Designing a minibinder against bacterial holo-[acyl-carrier-protein] synthase

An arginine on a helix of bacterial holo-[acyl-carrier-protein] synthase was the most distinctive residue of the binding site, meeting the starting 90-residue minibinder through a salt bridge, a hydrogen bond and aromatic packing. The site also held other basic residues, a hydrophobic patch and a loop with exposed backbone.

Target sequence: MIAGIGVDIVETKRIREIMKRKPRFADRILTDREQKDFRRLPESRKTEYLAGRFAAKEAFAKALGTGIGKDLSFRDIEIQTDPAGKPFFAKPKERGVHLSISHSKTCAVAMVVIESP

Starting binder sequence: SLFSEGEIEWYREIAREFVARYGGEDASTPEVQRKFLDFFEEQTGRDPAYEFGVDTEEDLEELVRAYEAARARGLSKAEALAAALTASID

Predicted starting complex, target first:
């Protein structure tokens, strides 16, 4: 049974512009673990990575029904990649939470489904 | 906006509390903006440098400009403080 669904789309140009103006933007969005991966990426891949993680975390918060706010920050949510390269939420909850991230040249889109227990 | 409506309303609540407590001070200066950010951190436990990218004197001056622009649009002091925080990223 599905407890929640969330979808989010973000323009990569918007993320690129913010990263340029506010270099610490990534610190707001990414956990310490995710930042290690981010820093190792070629510059040409950093915007796409951050846009995908931003969209995924927004979609997760929508699926919970709360949104990002006082009870849930971007840094409370951590995405890792399995050996096949599939992204998943490691925090705050892995079991029963499903994630898909897709990219075009201009956008990142993420969908999150949360199962009932 | 890169901020949810829930985040924005939460920032407004914090700003209203600040204005109620320190309302004789005008955030048209970097010093009062820093005082608001210190109040924000005290209330939330969240570091403004991480949340809003505000580290330097230039960043505080950007907050002042955003606050003044919001005030010029007719927003209350509390609304303008919250709007300035979100404009620092947006």
């Amino acid at each position: 049974m599905i407890a929640g669904i969330g979808v989010d789309i973000v323009e990569t140009k918007r993320i690129r512009e913010i990263m340029k103006r506010k270099p610490r933007f990534a610190d707001r969005i990414l956990t310490d673990r995710e930042q290690k991966d981010f820093r190792r990426l070629p510059e040409s891949r950093k915007t796409e990575y951050l846009a995908g993680r931003f969209a995924a975390k927004e979609a997760f918060a929508k699926a919970l029904g709360t949104g990002i706010g006082k009870d849930l920050s971007f840094r409370d949510i951590e995405i890792q990649t399995d050996p096949a390269g599939k992204p998943f939420f490691a925090k705050p909850k892995e079991r029963g939470v499903h994630l898909s991230i897709s990219h075009s040249k201009t956008c990142a889109v993420a969908m999150v489904v949360i199962e009932s227990p | 906006s890169l901020f949810s409506e829930g985040e924005i309303e939460w920032y407004r609540e914090i700003a209203r509390e600040f204005v109620a407590r320190y309302g004789g001070e005008d955030a048209s200066t970097p010093e009062v903006q820093r005082k608001f950010l210190d109040f924000f951190e005290e209330q939330t436990g969240r570091d403004p440098a991480y949340e809003f990218g505000v580290d330097t004197e230039e960043d505080l001056e950007e907050l002042v400009r955003a606050y003044e622009a919001a005030r010029a649009r007719g927003l209350s002091k509390a609304e303008a403080l919250a709007a300035a925080l979100t404009a620092s990223i947006d």

All structures and binding effects described here were computed, and none was measured in an experiment.

That arginine, target R28, paired with binder E7 and lay against binder F3. Binder L2 rested on target R14, I18, F25 and F54, and binder I89 on target K22 and F25. Binder S4, E7, W10 and R46 lined the target loop from I68 to S73. Each variant was made from the best design up to that point, called the baseline, and compared with it. Mutations always refer to the binder.

Y50R replaced a tyrosine in helix 3 that only grazed target D27 and R28. The predicted effect was positive, and the variant became the baseline. The arginine formed a salt bridge with target D32, hydrogen-bonded to the backbone of D27, and lay against D27 and R75. These contacts probably outweighed the cost of approaching the positive charge of target R75.

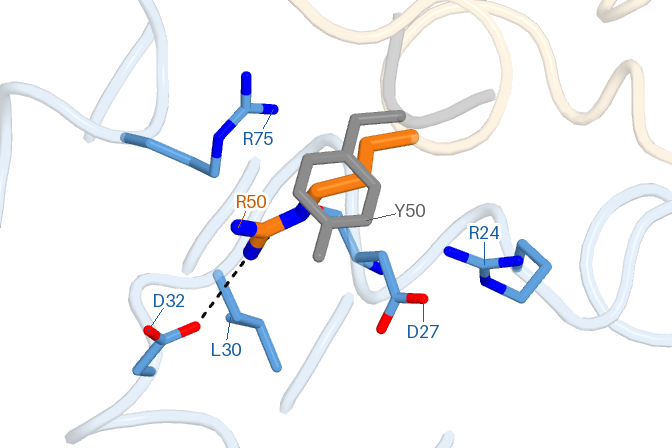
Y50R near target R24, D27, L30, D32 and R75, with the old side chain in gray, the new one in orange and target residues in blue. Throughout, dashed lines are the polar contacts of just the one model drawn; the description keeps to bonds found in a majority of the models.

F52T changed a helix 3 phenylalanine that had marginal contact with target K22. Predicted affinity fell, so F52 stayed. The threonine just reached target R28, while binder R46 lost its hydrogen bond to target G69 and found others with S73 and, through a salt bridge, D76. The ring may have supported the binder's local shape more than it gripped the target.

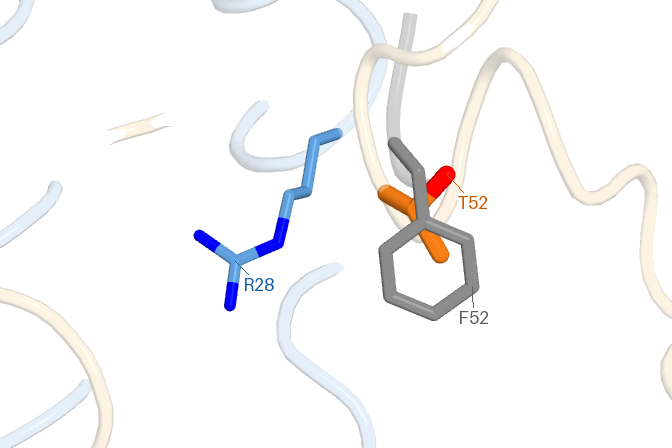
F52T shown with target R28.

R50L removed the arginine that engaged target D27, D32 and R75. Computed binding was essentially unchanged, and the baseline kept R50. Leucine settled against target D27 and R28, and binder E51 gained a salt bridge with R28, although the binder lost contacts with target I68 and I18. In this background, the gains and losses apparently balanced.

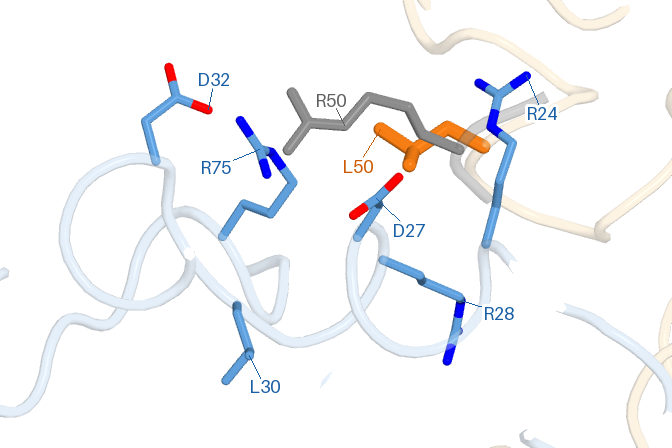
R50L among target residues including D27, R28, D32 and R75.

R46D and F52Q were tried together. Binder R46 had hydrogen-bonded to the backbone of target G69 and leaned on S73, while F52 brushed target K22. The variant was a far poorer predicted binder and was dropped. It could not be placed reliably on the target, and the loss could not be assigned to either mutation alone.

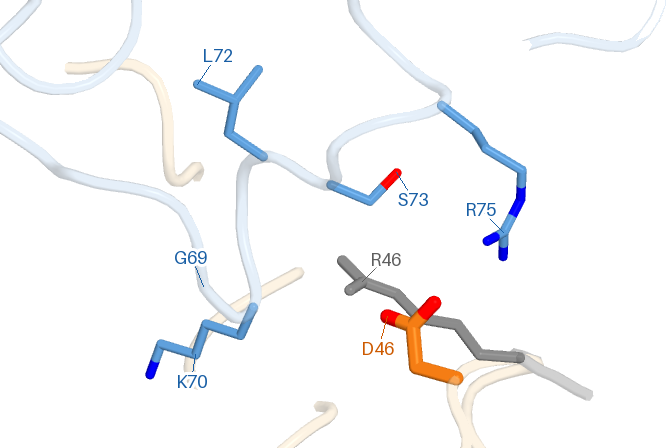
R46D, with the variant laid onto the earlier design's pose, beside target G69, K70, L72, S73 and R75.

F52Y added a hydroxyl to the ring that skimmed target K22. Predicted affinity fell sharply, no dependable binding arrangement emerged, and F52 was retained. Its sparse target contacts did not explain this. Since every replacement tried here was more polar, the position may have needed a wholly nonpolar side chain.

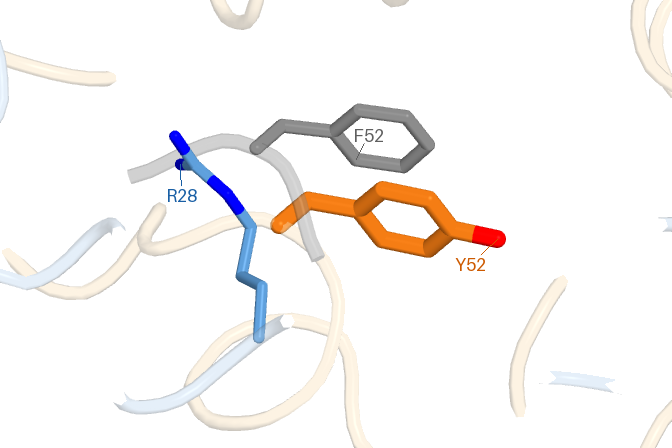
F52Y shown with target R28.

D90E lengthened the binder's terminal residue, which had a salt bridge with target R14 and hydrogen bonds from its backbone to R14 and R21. The modelled interface deteriorated, and D90 stayed. Glutamate made only glancing contact with those arginines. The shorter aspartate probably let the acid group and the backbone reach their partners together.

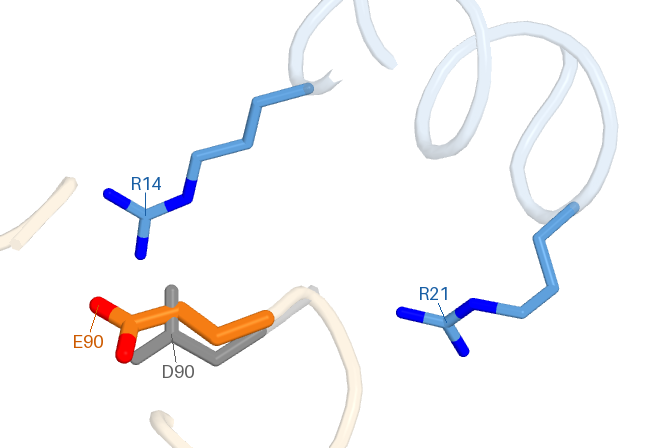
D90E beside target R14 and R21.

W10D put a small acid in place of the helix 1 tryptophan that covered target G69 and K70. Computed binding went down steeply, and the mutation was discarded. The binder's position became uncertain. A broad ring can lie flat over the backbone exposed at a glycine, and possible attraction to target K70 seemed no substitute for that surface.

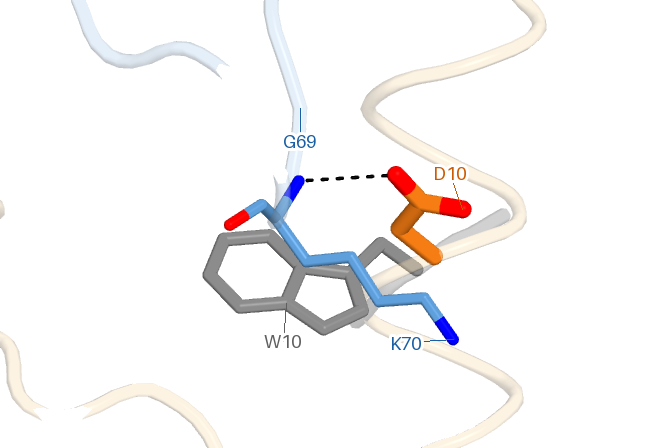
W10D beside target G69 and K70.

G6R gave a long, charged side chain to a helix 1 position that had scarcely touched target I68. The predicted effect was neutral, so the baseline kept glycine. The arginine lay on target T66, hydrogen-bonded to its backbone and paired with D71. These gains may have been cancelled by the loss of the backbone hydrogen bond between binder E7 and target I68, and of binder I89's contact with target I18.

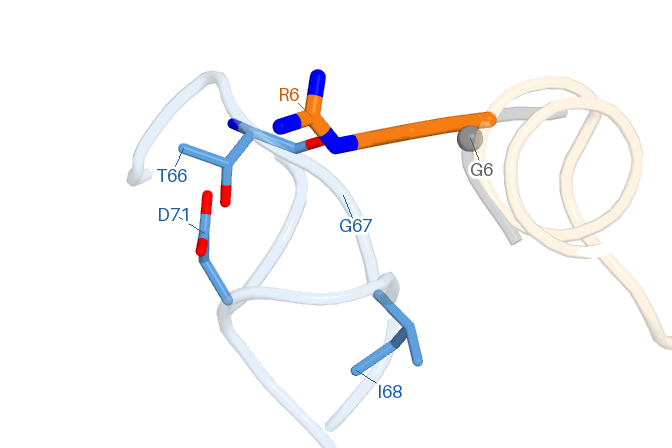
G6R with target T66, G67, I68 and D71.

E7R reversed the charge of the helix 1 glutamate that paired with target R28 and held I68 through packing and a backbone hydrogen bond, close to the acidic target E58. The predicted effect was strongly negative, and E7 remained. No reliable complex was obtained. Repulsion from target R28 likely cost more than any attraction to E58 could repay.

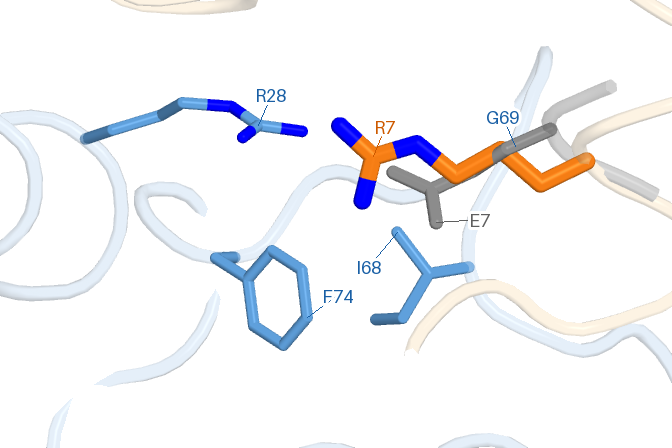
E7R with target R28, I68, G69 and F74.

F3Y added a hydroxyl to the loop phenylalanine lying against target R28. Predicted affinity rose, and Y3 was carried forward. The ring still rested on R28, which now also hydrogen-bonded to the backbone of binder L2 instead of E51 and touched binder R50. Binder D47 gained a salt bridge with target R24, while R50 lost its bridge with target D32. The benefit may have come from this resettling around R28, as no target hydrogen bond to the hydroxyl appeared.

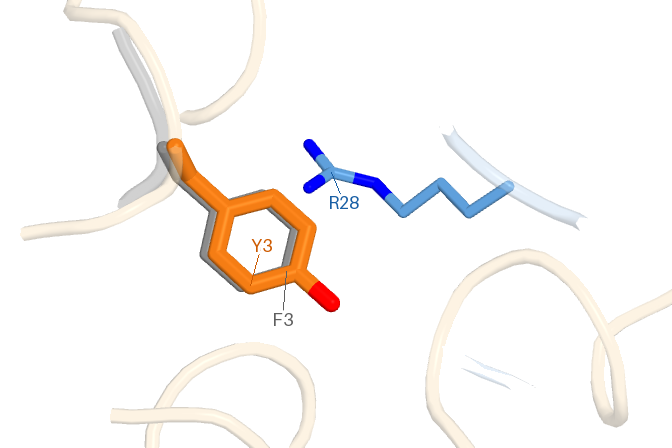
F3Y beside target R28.

D55E extended a loop aspartate that formed a salt bridge with target R24. The variant was a better predicted binder and became the baseline. Yet the glutamate hardly reached R24. Elsewhere, binder S4 gained packing against target I68 and binder R46 lost a hydrogen bond to target K70. The contacts offered no clear reason for the gain.

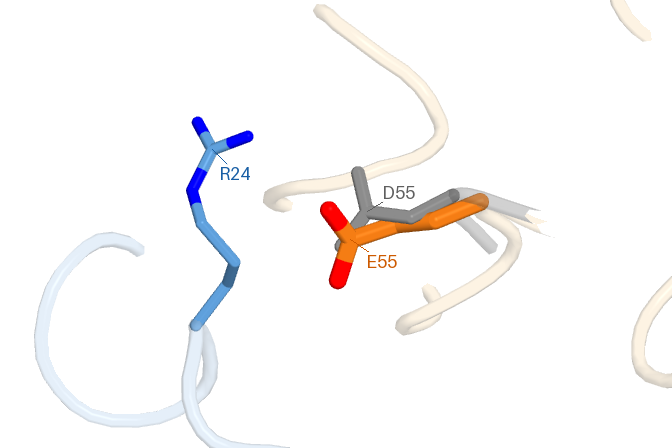
D55E beside target R24.

E51D and E62T together altered glutamates in helices 3 and 4, which in this baseline formed salt bridges with target R28 and K22, respectively. Computed binding went up, and both mutations were kept. D51 retained only a light touch on R28, and T62 had no persistent target contact. Those bridges may have been dispensable because binder E7 and D59 already paired with the same target residues, but neither mutation could be credited separately.

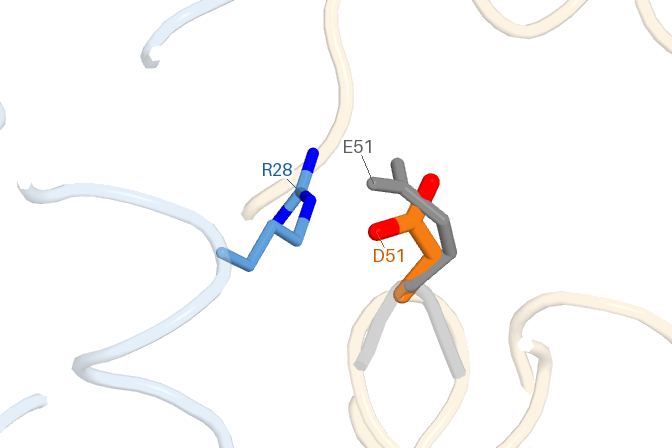
E51D beside target R28.

W10M exchanged the tryptophan over target G69 and K70 for a flexible hydrophobic chain. The modelled interface deteriorated greatly, and W10 stayed. Methionine reached K70 but no longer covered G69, and binder I89 lost contact with target F25. Together with W10D, this suggested that the breadth of the ring mattered and that hydrophobicity alone was insufficient.

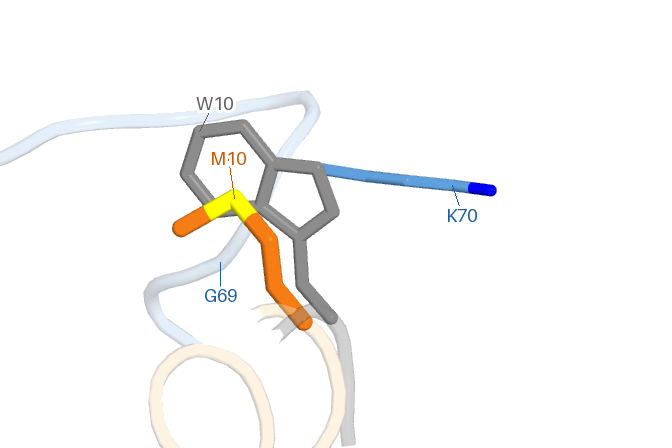
W10M beside target G69 and K70.

Y3F took the hydroxyl back off the ring resting on target R28. Predicted affinity fell a long way, so the baseline kept tyrosine. Phenylalanine still lay against R28, and no altered contact accounted for the difference. The direction nevertheless agreed with F3Y, with tyrosine preferred in both backgrounds.

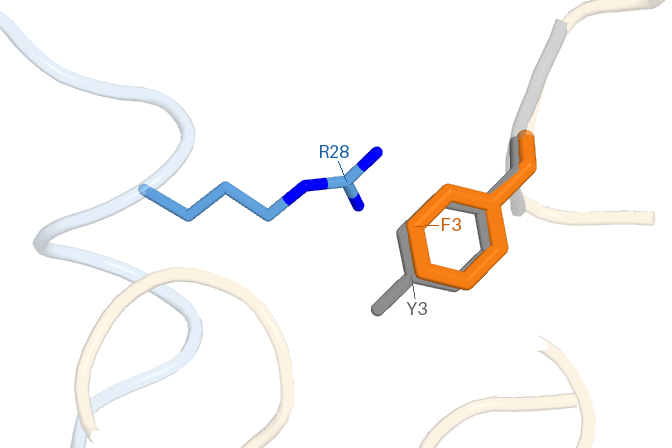
Y3F beside target R28.

G6I introduced a branched side chain at the glycine that now sat at the edge of target I68 and G69. This made a much poorer predicted binder, and glycine was retained. The complex had no well-defined arrangement. Isoleucine may have crowded the place where helix 1 approached the target loop.

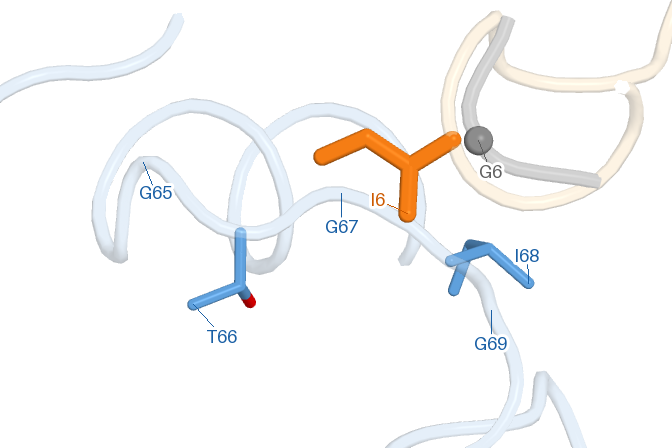
G6I alongside target G65, T66, G67, I68 and G69.

G6R was then tried on the updated baseline, replacing the same glycine near target I68 and G69. This time the predicted effect was strongly negative, and G6 stayed. Arginine again hydrogen-bonded to target T66 and lay against T66 and G67, but it made no salt bridge with D71. The backbone hydrogen bond between binder E7 and target I68 was again lost. Bulk here plausibly carried a cost that the D71 bridge had previously offset.

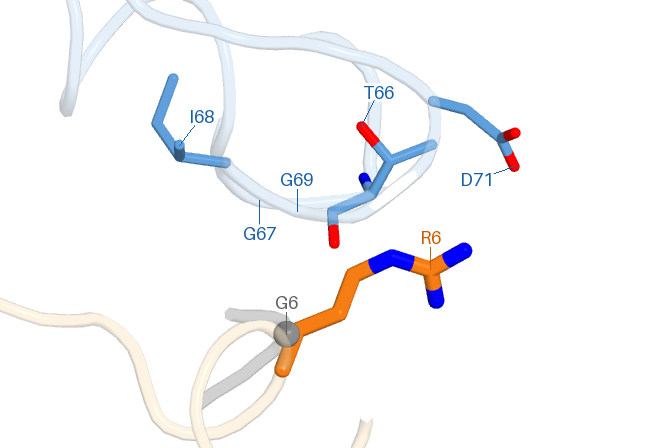
G6R with target T66, G67, I68, G69 and D71.

L75A and I89F were combined. Binder L75 lay in a loop without lasting target contact, whereas I89 in helix 5 rested on target I18, K22 and F25 and hydrogen-bonded through its backbone to R21. Computed binding went down markedly, and neither mutation was adopted. F89 kept those contacts and added target R28, while A75 stayed off the interface. The larger ring may have fitted poorly, or alanine may have weakened the binder's own packing; the variant could not separate the two.

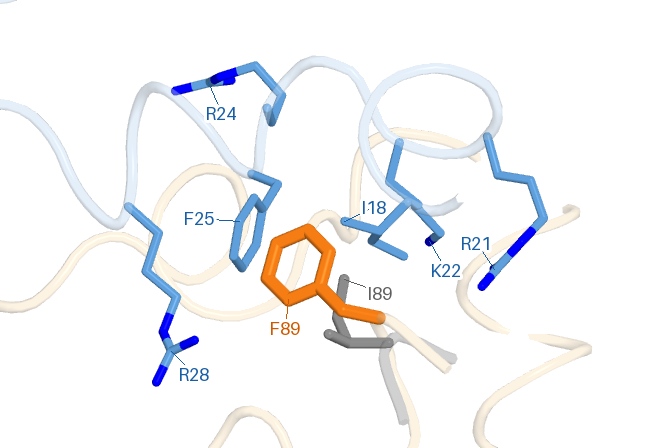
I89F among target I18, R21, K22, R24, F25 and R28.

R50L was also repeated, now replacing an arginine that lay against target D27, R28 and R75. Predicted affinity fell heavily, and R50 was retained. The binder no longer had a trustworthy placement, so no contacts could explain why a once-tolerated leucine had become costly. The intervening mutations, including neighboring E51D, may have made the interface more dependent on this arginine.

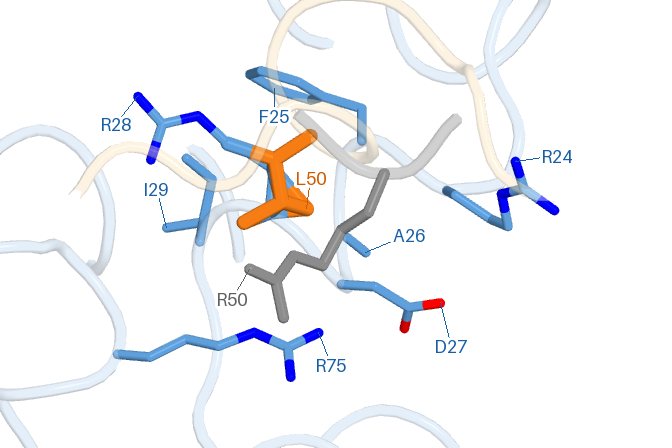
R50L among target residues including R24, D27, R28 and R75.

The best design overall carried F3Y, Y50R, E51D, D55E and E62T. It was a far better predicted binder than the start, and its interface was modelled with confidence.

Final binder sequence: SLYSEGEIEWYREIAREFVARYGGEDASTPEVQRKFLDFFEEQTGRDPARDFGVETEEDLETLVRAYEAARARGLSKAEALAAALTASID

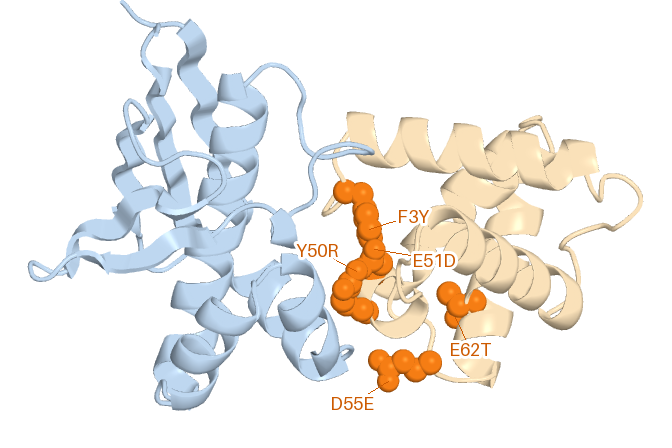
The whole final complex, with the target in pale blue, the binder in pale orange and side chains that differ from the start as orange spheres.

The predictions favored a binder that surrounded target R28, with tyrosine at position 3, glutamate at 7 and arginine at 50. Along the target loop from I68 to K70, they favored tryptophan at binder position 10 and glycine at 6, with binder S4 and E7 hydrogen-bonding to the backbone of I68. Aliphatic binder L2 and I89 covered the hydrophobic patch around target I18 and F25, although L2 was never varied and I89 never alone. Binder D47, D59 and D90 met target R24, K22 and R14, respectively, with aspartate preferred to glutamate at 90.

The predictions did not reward every salt bridge, since those from binder positions 51, 55 and 62 disappeared in variants whose computed binding went up. They argued against a positive charge at binder position 7, a smaller side chain at 10, bulk at 6 and polar replacements for F52, despite its slight contact with the target. Leucine at 50 and arginine at 6 were also disfavored in the final background, even though both had been neutral in an earlier one.